Interviewer: The target is the ATP-dependent Clp protease adaptor ClpS: MQRKQFIFGTQEQEQSSGEVMEQQAPVFDLVLFNDDVNTFDWVIETLIEVCDHELEQAEQCAYIVHYKGKCTVKSGDFETLEPLQRELSNRNLSAEII

The starting minibinder is: NQLKAFFLRPFRGSEFEAEMARRFDEFEAEILGVQKENEEKGLSDAQVTAKLQKVFEDFAAFVRALKRRLRIALGLLQ

Predicted starting complex, target first:
């Protein structure tokens, strides 16, 4: 039951220590990929509305996607992420659960 | 450049527009510096992300301060 952070998947984790021997539920990342079609306004608005980003969080993600090609926008279990991925796709963004 | 236009929009027409444009150009130069370092040293994905996050955090702090100055100049903050 640990942890996390809403961040961009750069922190690591895991292995905290063998203290718990039960199976952990998998944690997936919803990753947004760059495209050449959508404006920054559209990407930012969509991240706020669909992924619950704060404004500067969405701005940072849009910027990282633009210059680095991809950014994790949310992490969690598959059932949480799947409808979000579907909505991002419905809004013409390229997103995958990884 | 779409990103420049996006960040300049709140300042367009104000006395702060030129200052914001210069800071944005510095921000882009910092980004290109990270990309060049990555090409030269082969940084990991996590290292590139962390450097770009820091570049953005410094830029965002400048933008917040400049927006506050604009609001004071417009009489919206006392």
């Amino acid at each position: 039951m640990q942890r996390k952070q809403f961040i961009f998947g750069t922190q690591e984790q895991e292995q905290s220590s063998g203290e718990v021997m039960e199976q952990q539920a998998p944690v997936f990342d919803l990753v947004l990929f760059n495209d050449d079609v959508n404006t920054f306004d559209w990407v930012i608005e969509t991240l706020i509305e669909v992924c619950d980003h704060e404004l500067e969080q969405a701005e940072q993600c849009a910027y990282i996607v633009h210059y680095k090609g991809k950014c994790t926008v949310k992490s969690g279990d598959f059932e949480t992420l799947e409808p979000l991925q579907r909505e991002l796709s419905n809004r013409n963004l390229s997103a995958e659960i990884i | 450049n779409q990103l420049k236009a996006f960040f300049l929009r709140p300042f367009r027409g104000s006395e702060f527009e030129a200052e914001m444009a210069r800071r944005f150009d510095e921000f882009e130069a910092e980004i290109l510096g990270v990309q060049k370092e990555n090409e030269e040293k082969g940084l990991s994905d996590a290292q590139v992300t962390a450097k770009l996050q820091k570049v953005f955090e410094d830029f965002a702090a400048f933008v917040r301060a400049l927006k506050r100055r604009l609001r004071i100049a417009l009489g919206l903050l006392q």

Every structure and binding outcome we discuss is a computational prediction, not a measurement.

The first substitution is F56M, in the binder's third helix, where Phe56 rests against target Glu59, Gln60 and Tyr63. Would you classify it as affinity-enhancing, affinity-reducing or neutral?

Designer: Strongly affinity-reducing, as predicted, so the starting design remains our template, the best design so far. No reliable bound pose emerges. Flexible methionine may be a poor replacement for a broad, rigid ring.

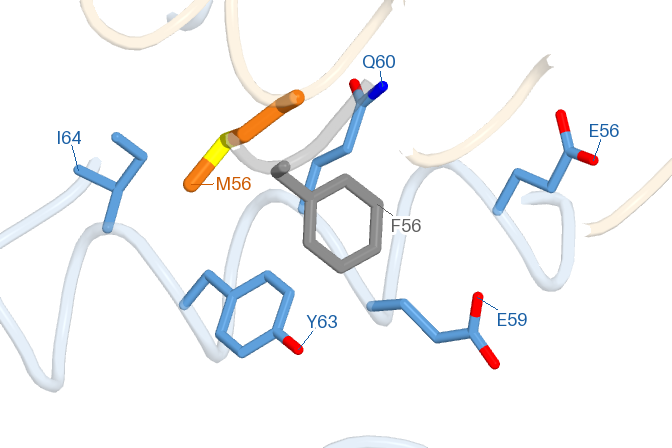
F56M is shown near target Glu59, Gln60 and Tyr63, with the old side chain gray, the new one orange and target residues blue. Each close-up shows one of several predicted models, with close polar atoms joined by dashes; the description keeps to bonds found in a majority of the models.

Interviewer: In the first helix, binder Phe6 touches target Phe40, Asp41, Ile44 and Glu59. Does F6H bind more poorly than the template?

Designer: No, it is predicted to bind more strongly and becomes the template. Histidine hydrogen-bonds to target Asp41 and Glu59 while staying against Ile44. A polar ring probably suits these acidic neighbours, even though binder Leu3 and Gln53 lose some packing.

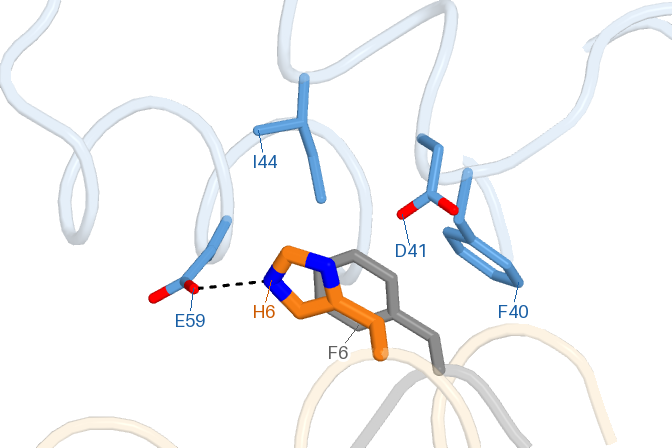
F6H is shown among target Phe40, Asp41, Ile44 and Glu59.

Interviewer: Binder Asp45, in the third helix, forms a salt bridge with target Lys68. Is D45R likely to strengthen binding?

Designer: No, predicted binding falls sharply. Arginine finds no steady partner, the binder shifts, and its Val48 and Thr49 also leave target Lys68. Placing a positive charge beside that lysine plausibly turns attraction into repulsion.

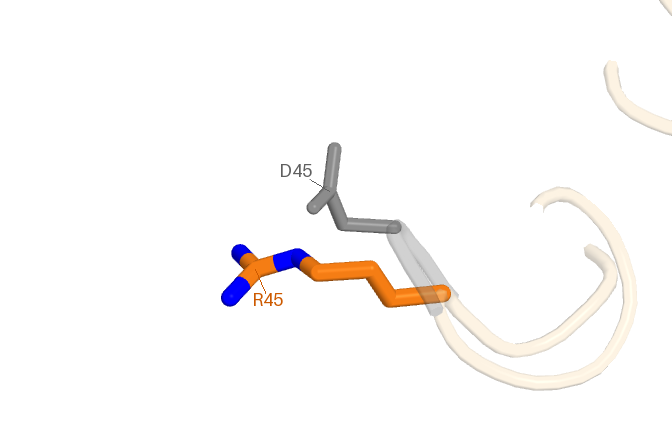
D45R is shown with the old binder laid onto the new pose.

Interviewer: One turn along, binder Thr49 lies against target Lys68. Should I expect T49D to leave binding intact or change it?

Designer: Expect a large change for the worse. Aspartate makes a salt bridge with that lysine, but the pose shifts and binder Asp45 and Val48 lose their hold on it. The new pairing seems to compete with the existing one.

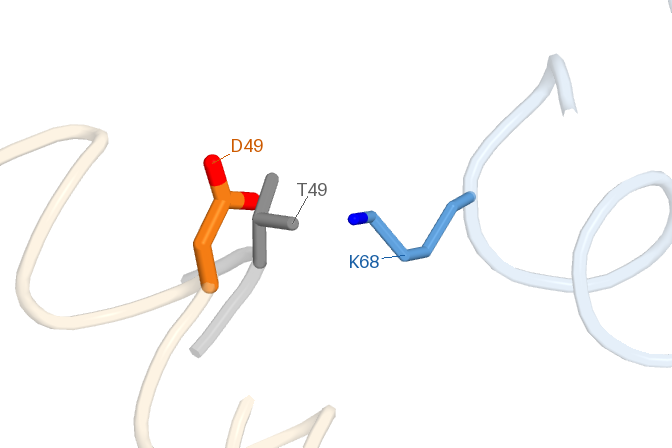
T49D is shown beside target Lys68, with the old binder laid onto the new pose.

Interviewer: Binder Ala60, further down that helix, only grazes target Glu56. Would A60N make a stronger or weaker binder?

Designer: Much weaker, in the prediction. Asparagine settles against the glutamate, but binder Asp45, Val48 and Thr49 all disengage from target Lys68. Extra bulk here may lever away the helix's other end.

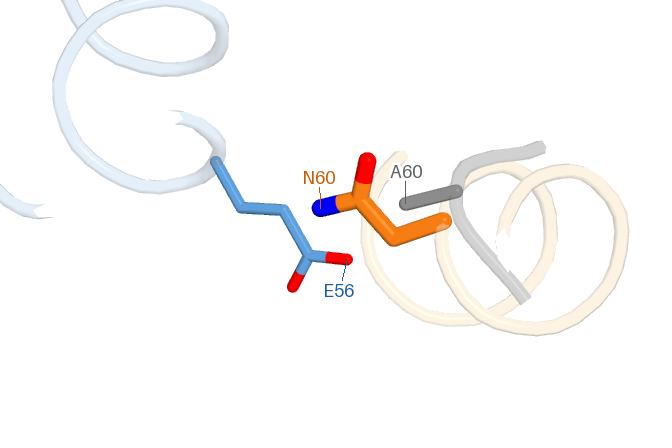
A60N is shown beside target Glu56.

Interviewer: In the second helix, binder Phe27 leans on target Tyr63. How would you classify F27L?

Designer: Neutral for predicted affinity, so the template keeps phenylalanine. Leucine reaches the same tyrosine, suggesting that this hydrophobic contact doesn't require a ring.

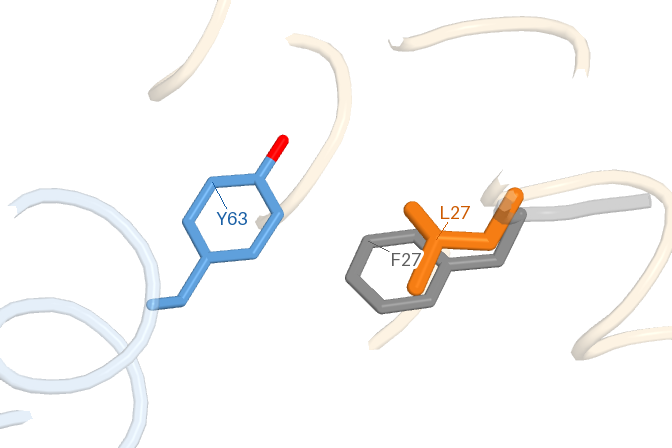
F27L is shown beside target Tyr63.

Interviewer: Binder Phe7, in the first helix, sits against target Glu59. Is F7K a poorer binder than the template?

Designer: Yes, far poorer by prediction, with no dependable pose to inspect. Lysine might look like a natural partner for glutamate, but the ring's nonpolar bulk probably matters more here.

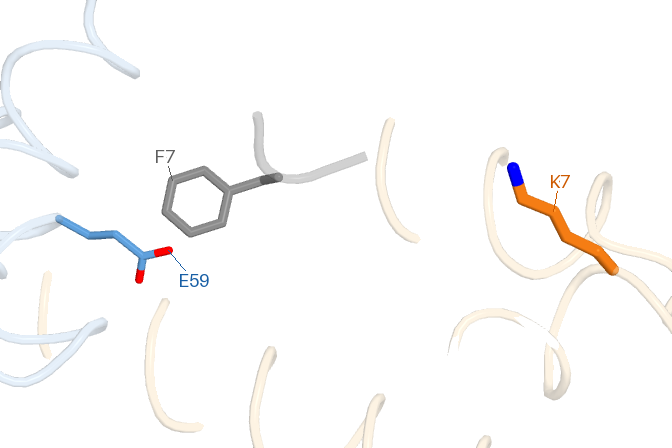
F7K is shown near target Glu59, with the variant laid onto the earlier pose.

Interviewer: This round returns to binder Phe56 and its contacts with target Glu59, Gln60 and Tyr63. Is F56V likely to strengthen binding?

Designer: No, it is predicted to weaken it greatly. Valine retains only target Gln60, and binder Leu52 loses both its packing and its backbone hydrogen bond with target Tyr63. A short, branched side chain apparently cannot span this surface.

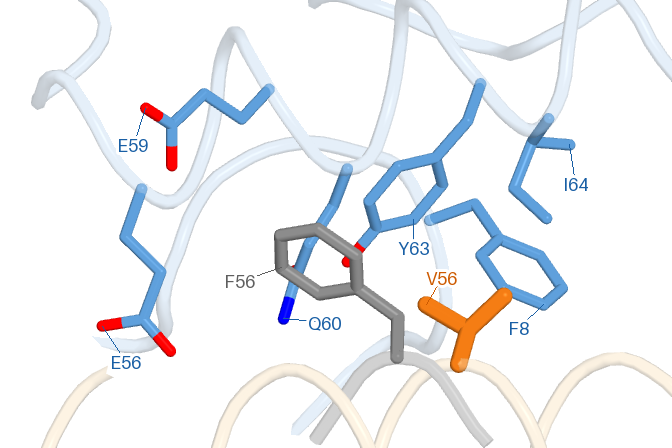
F56V is shown near target Glu59, Gln60, Tyr63 and Ile64.

Interviewer: F56M comes up again, replacing the same ring, now with His6 in the template. Should I expect binding to stay intact?

Designer: No, expect it to become much worse. This time there is a pose: methionine touches target Gln60, Tyr63 and Ile64 but misses Glu59, and binder Leu52 again separates from target Tyr63. The ring's flat shape seems to matter as well as its reach.

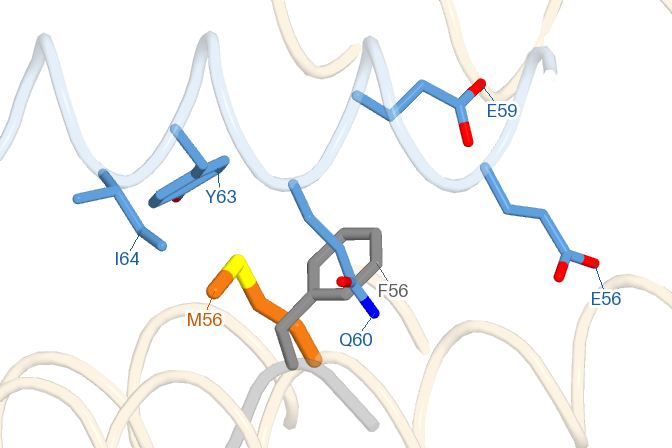
F56M is shown near target Glu59, Gln60, Tyr63 and Ile64.

Interviewer: Binder Leu52, in the third helix, meets target Tyr63 through both packing and a backbone hydrogen bond. Would you call L52S stronger or weaker?

Designer: Far weaker, as modelled. Serine loses the tyrosine and merely brushes target Lys68, which also parts from binder Asp45, Val48 and Thr49. Leucine's bulk probably seats this whole stretch of helix.

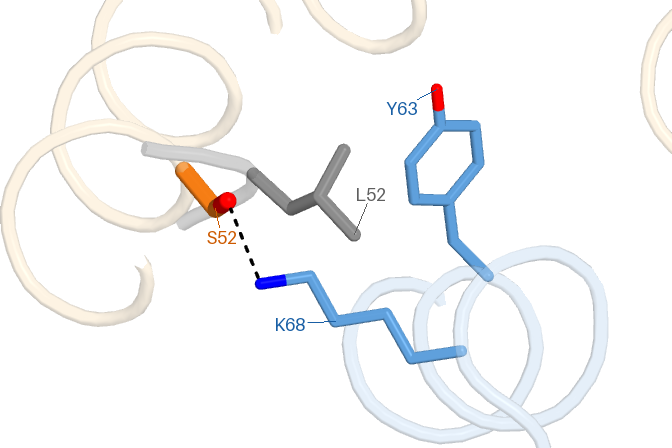
L52S is shown with target Tyr63 and Lys68.

Interviewer: Next door, binder Gln53 makes only glancing contact with target Gln60 and Ile64. Is Q53E enhancing, reducing or neutral?

Designer: Neutral in the prediction, and not carried forward. Glutamate stays just as peripheral, which may explain why its charge is tolerated. Elsewhere, binder Gln35 gains a hydrogen bond to the backbone of target Tyr67, without evident benefit.

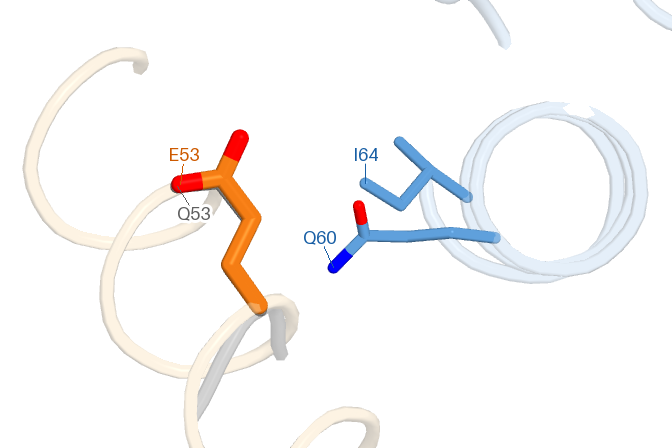
Q53E is shown near target Gln60 and Ile64.

Interviewer: Early in the first helix, binder Gln2 touches target Thr39 and Phe40 and hydrogen-bonds to the latter's backbone. Does Q2N bind more poorly?

Designer: No, computed binding is comparable, and the template stands. The shorter asparagine keeps only the packing against target Phe40, so the hydrogen bond appears dispensable.

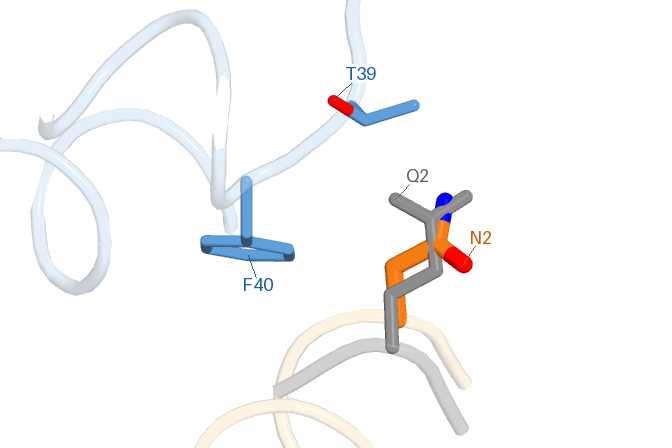
Q2N is shown beside target Thr39 and Phe40.

Interviewer: Is Q2T, replacing that same glutamine, likely to strengthen binding?

Designer: No, it is predicted to be neutral, so glutamine stays. Threonine hardly reaches target Phe40, further suggesting that this position contributes little.

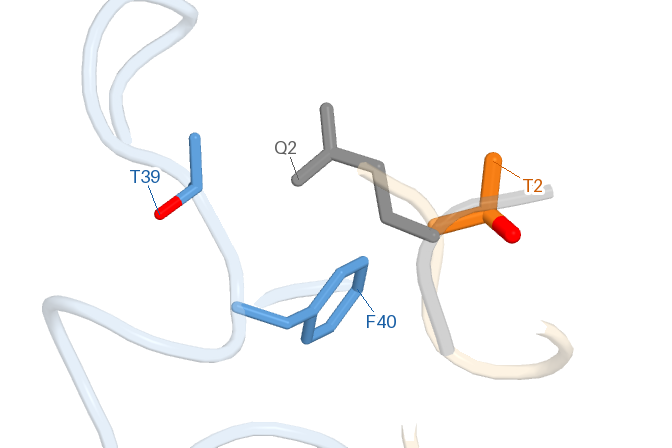
Q2T is shown beside target Thr39 and Phe40.

Interviewer: The adjacent binder residue, Leu3, rests on target Phe40. Should I expect L3I to leave binding intact or change it?

Designer: Expect a change for the better, and this becomes the template. Isoleucine keeps target Phe40 and adds His66 and Tyr67. Binder His6 and Phe7 now meet target Phe40 too, and binder Glu28 hydrogen-bonds to target Tyr67. Branching closer to the backbone may fit this aromatic patch more snugly.

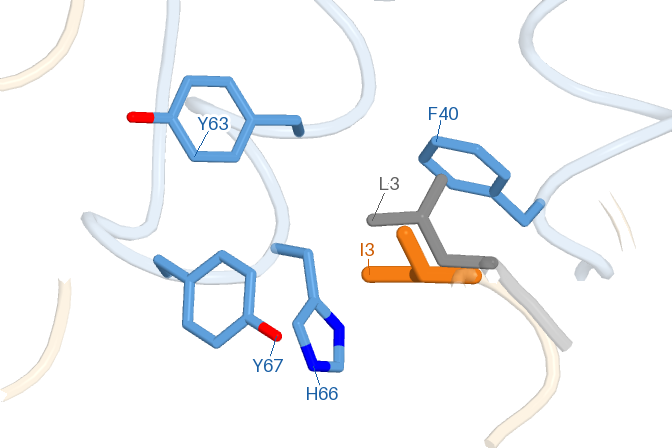
L3I is shown among target Phe40, Tyr63, His66 and Tyr67.

Interviewer: Binder Gln35, in the second helix, hydrogen-bonds to the backbone of target Tyr67. Would Q35Y be stronger or weaker?

Designer: Weaker, by prediction. Tyrosine gives up that bond and lies against target Lys68, which loses binder Asp45 and Val48. The backbone bond from binder Leu52 to target Tyr63 also goes. Despite new contacts elsewhere, the large ring probably disturbs the arrangement around the lysine.

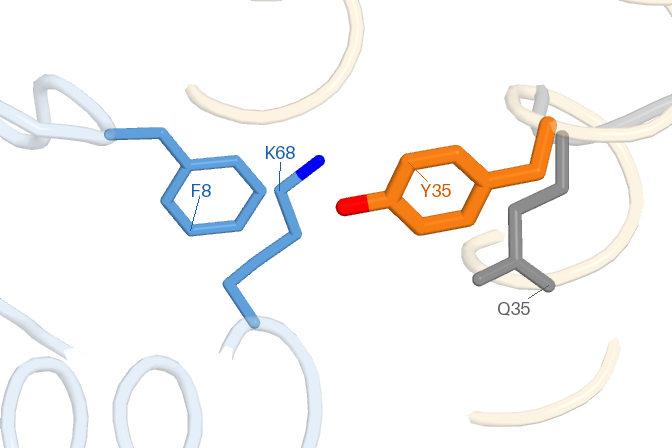
Q35Y is shown near target Phe8 and Lys68, with the old binder laid onto the new pose.

Interviewer: In the same helix, binder Ile31 touches target Tyr63 and Tyr67. How would you classify I31V?

Designer: Neutral, as computed, so isoleucine stays. Valine still touches both rings, suggesting that the extra carbon adds little.

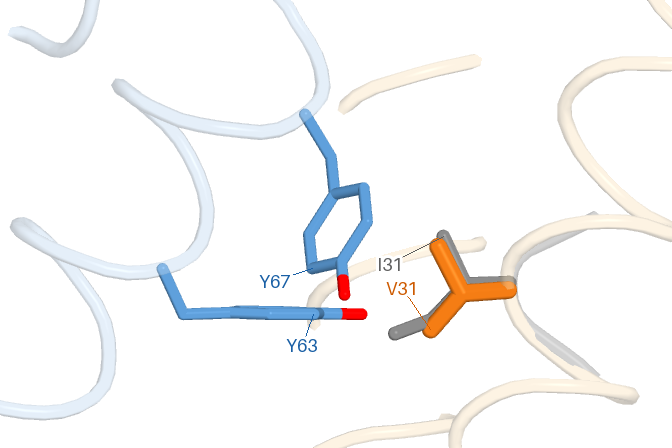
I31V is shown with target Tyr63 and Tyr67.

Interviewer: Binder His6 nestles against target Phe40, Ile44 and Glu59, with hydrogen bonds to Asp41 and Glu59. Does H6I bind more poorly than the template?

Designer: Yes, predicted binding is far poorer. No trustworthy pose remains, so contacts cannot explain it directly. Isoleucine lacks both histidine's hydrogen-bonding groups and the flat ring that phenylalanine also offers, and either loss could matter.

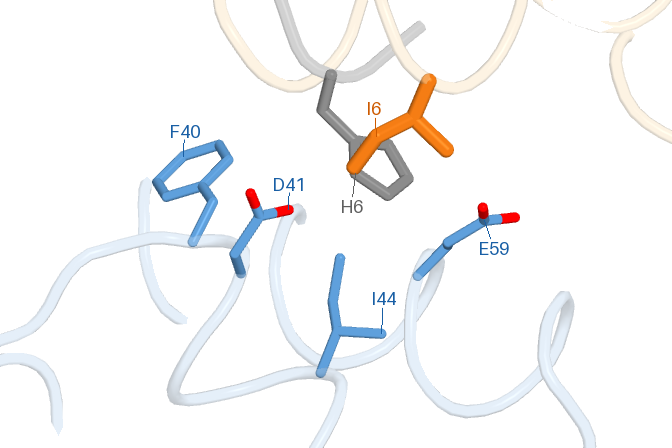
H6I is shown among target Phe40, Asp41, Ile44 and Glu59.

Interviewer: Binder Arg9, in the first helix, forms a salt bridge with target Asp41. Is R9K likely to strengthen binding?

Designer: No, the prediction is neutral, and arginine stays. Lysine scarcely reaches the aspartate, and binder Glu28 loses its hydrogen bond to target Tyr67. Neither interaction seems essential, perhaps because binder His6 still engages that aspartate.

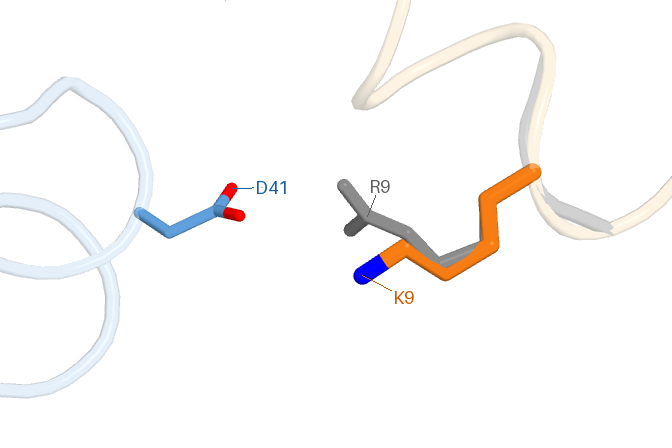
R9K is shown near target Asp41, with the old binder laid onto the new pose.

Interviewer: Which design is best overall?

Designer: The one carrying F6H and L3I, which is predicted to bind far better than the start, with a confidently modelled interface. Its sequence is: NQIKAHFLRPFRGSEFEAEMARRFDEFEAEILGVQKENEEKGLSDAQVTAKLQKVFEDFAAFVRALKRRLRIALGLLQ

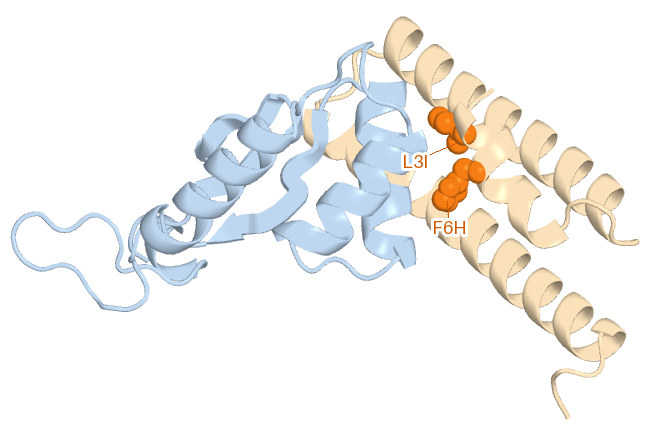
The final complex is shown with the target pale blue, the binder pale orange and the side chains that differ from the start as orange spheres.

Interviewer: What does this target want from a binder?

Designer: In the binder's first helix, the predictions favor isoleucine at position 3 against target Phe40, His66 and Tyr67, histidine at 6 bonding to target Asp41 and Glu59, and phenylalanine over lysine at 7. In the third helix, they favor a broad aromatic ring at 56 and leucine's bulk at 52, both against target Tyr63, with an acid at 45 to pair with target Lys68.

They allow somewhat smaller hydrophobic residues at binder positions 27 and 31, and similar polar replacements at 2, 9 and 53. They disfavor removing the rings at 6, 7 and 56, shrinking 52 to serine, reversing the charge at 45, adding an acid at 49, or adding bulk at 35 or 60. Those last three each gain a local contact while disrupting the grip on target Lys68, so judge a new contact by what happens across the whole interface.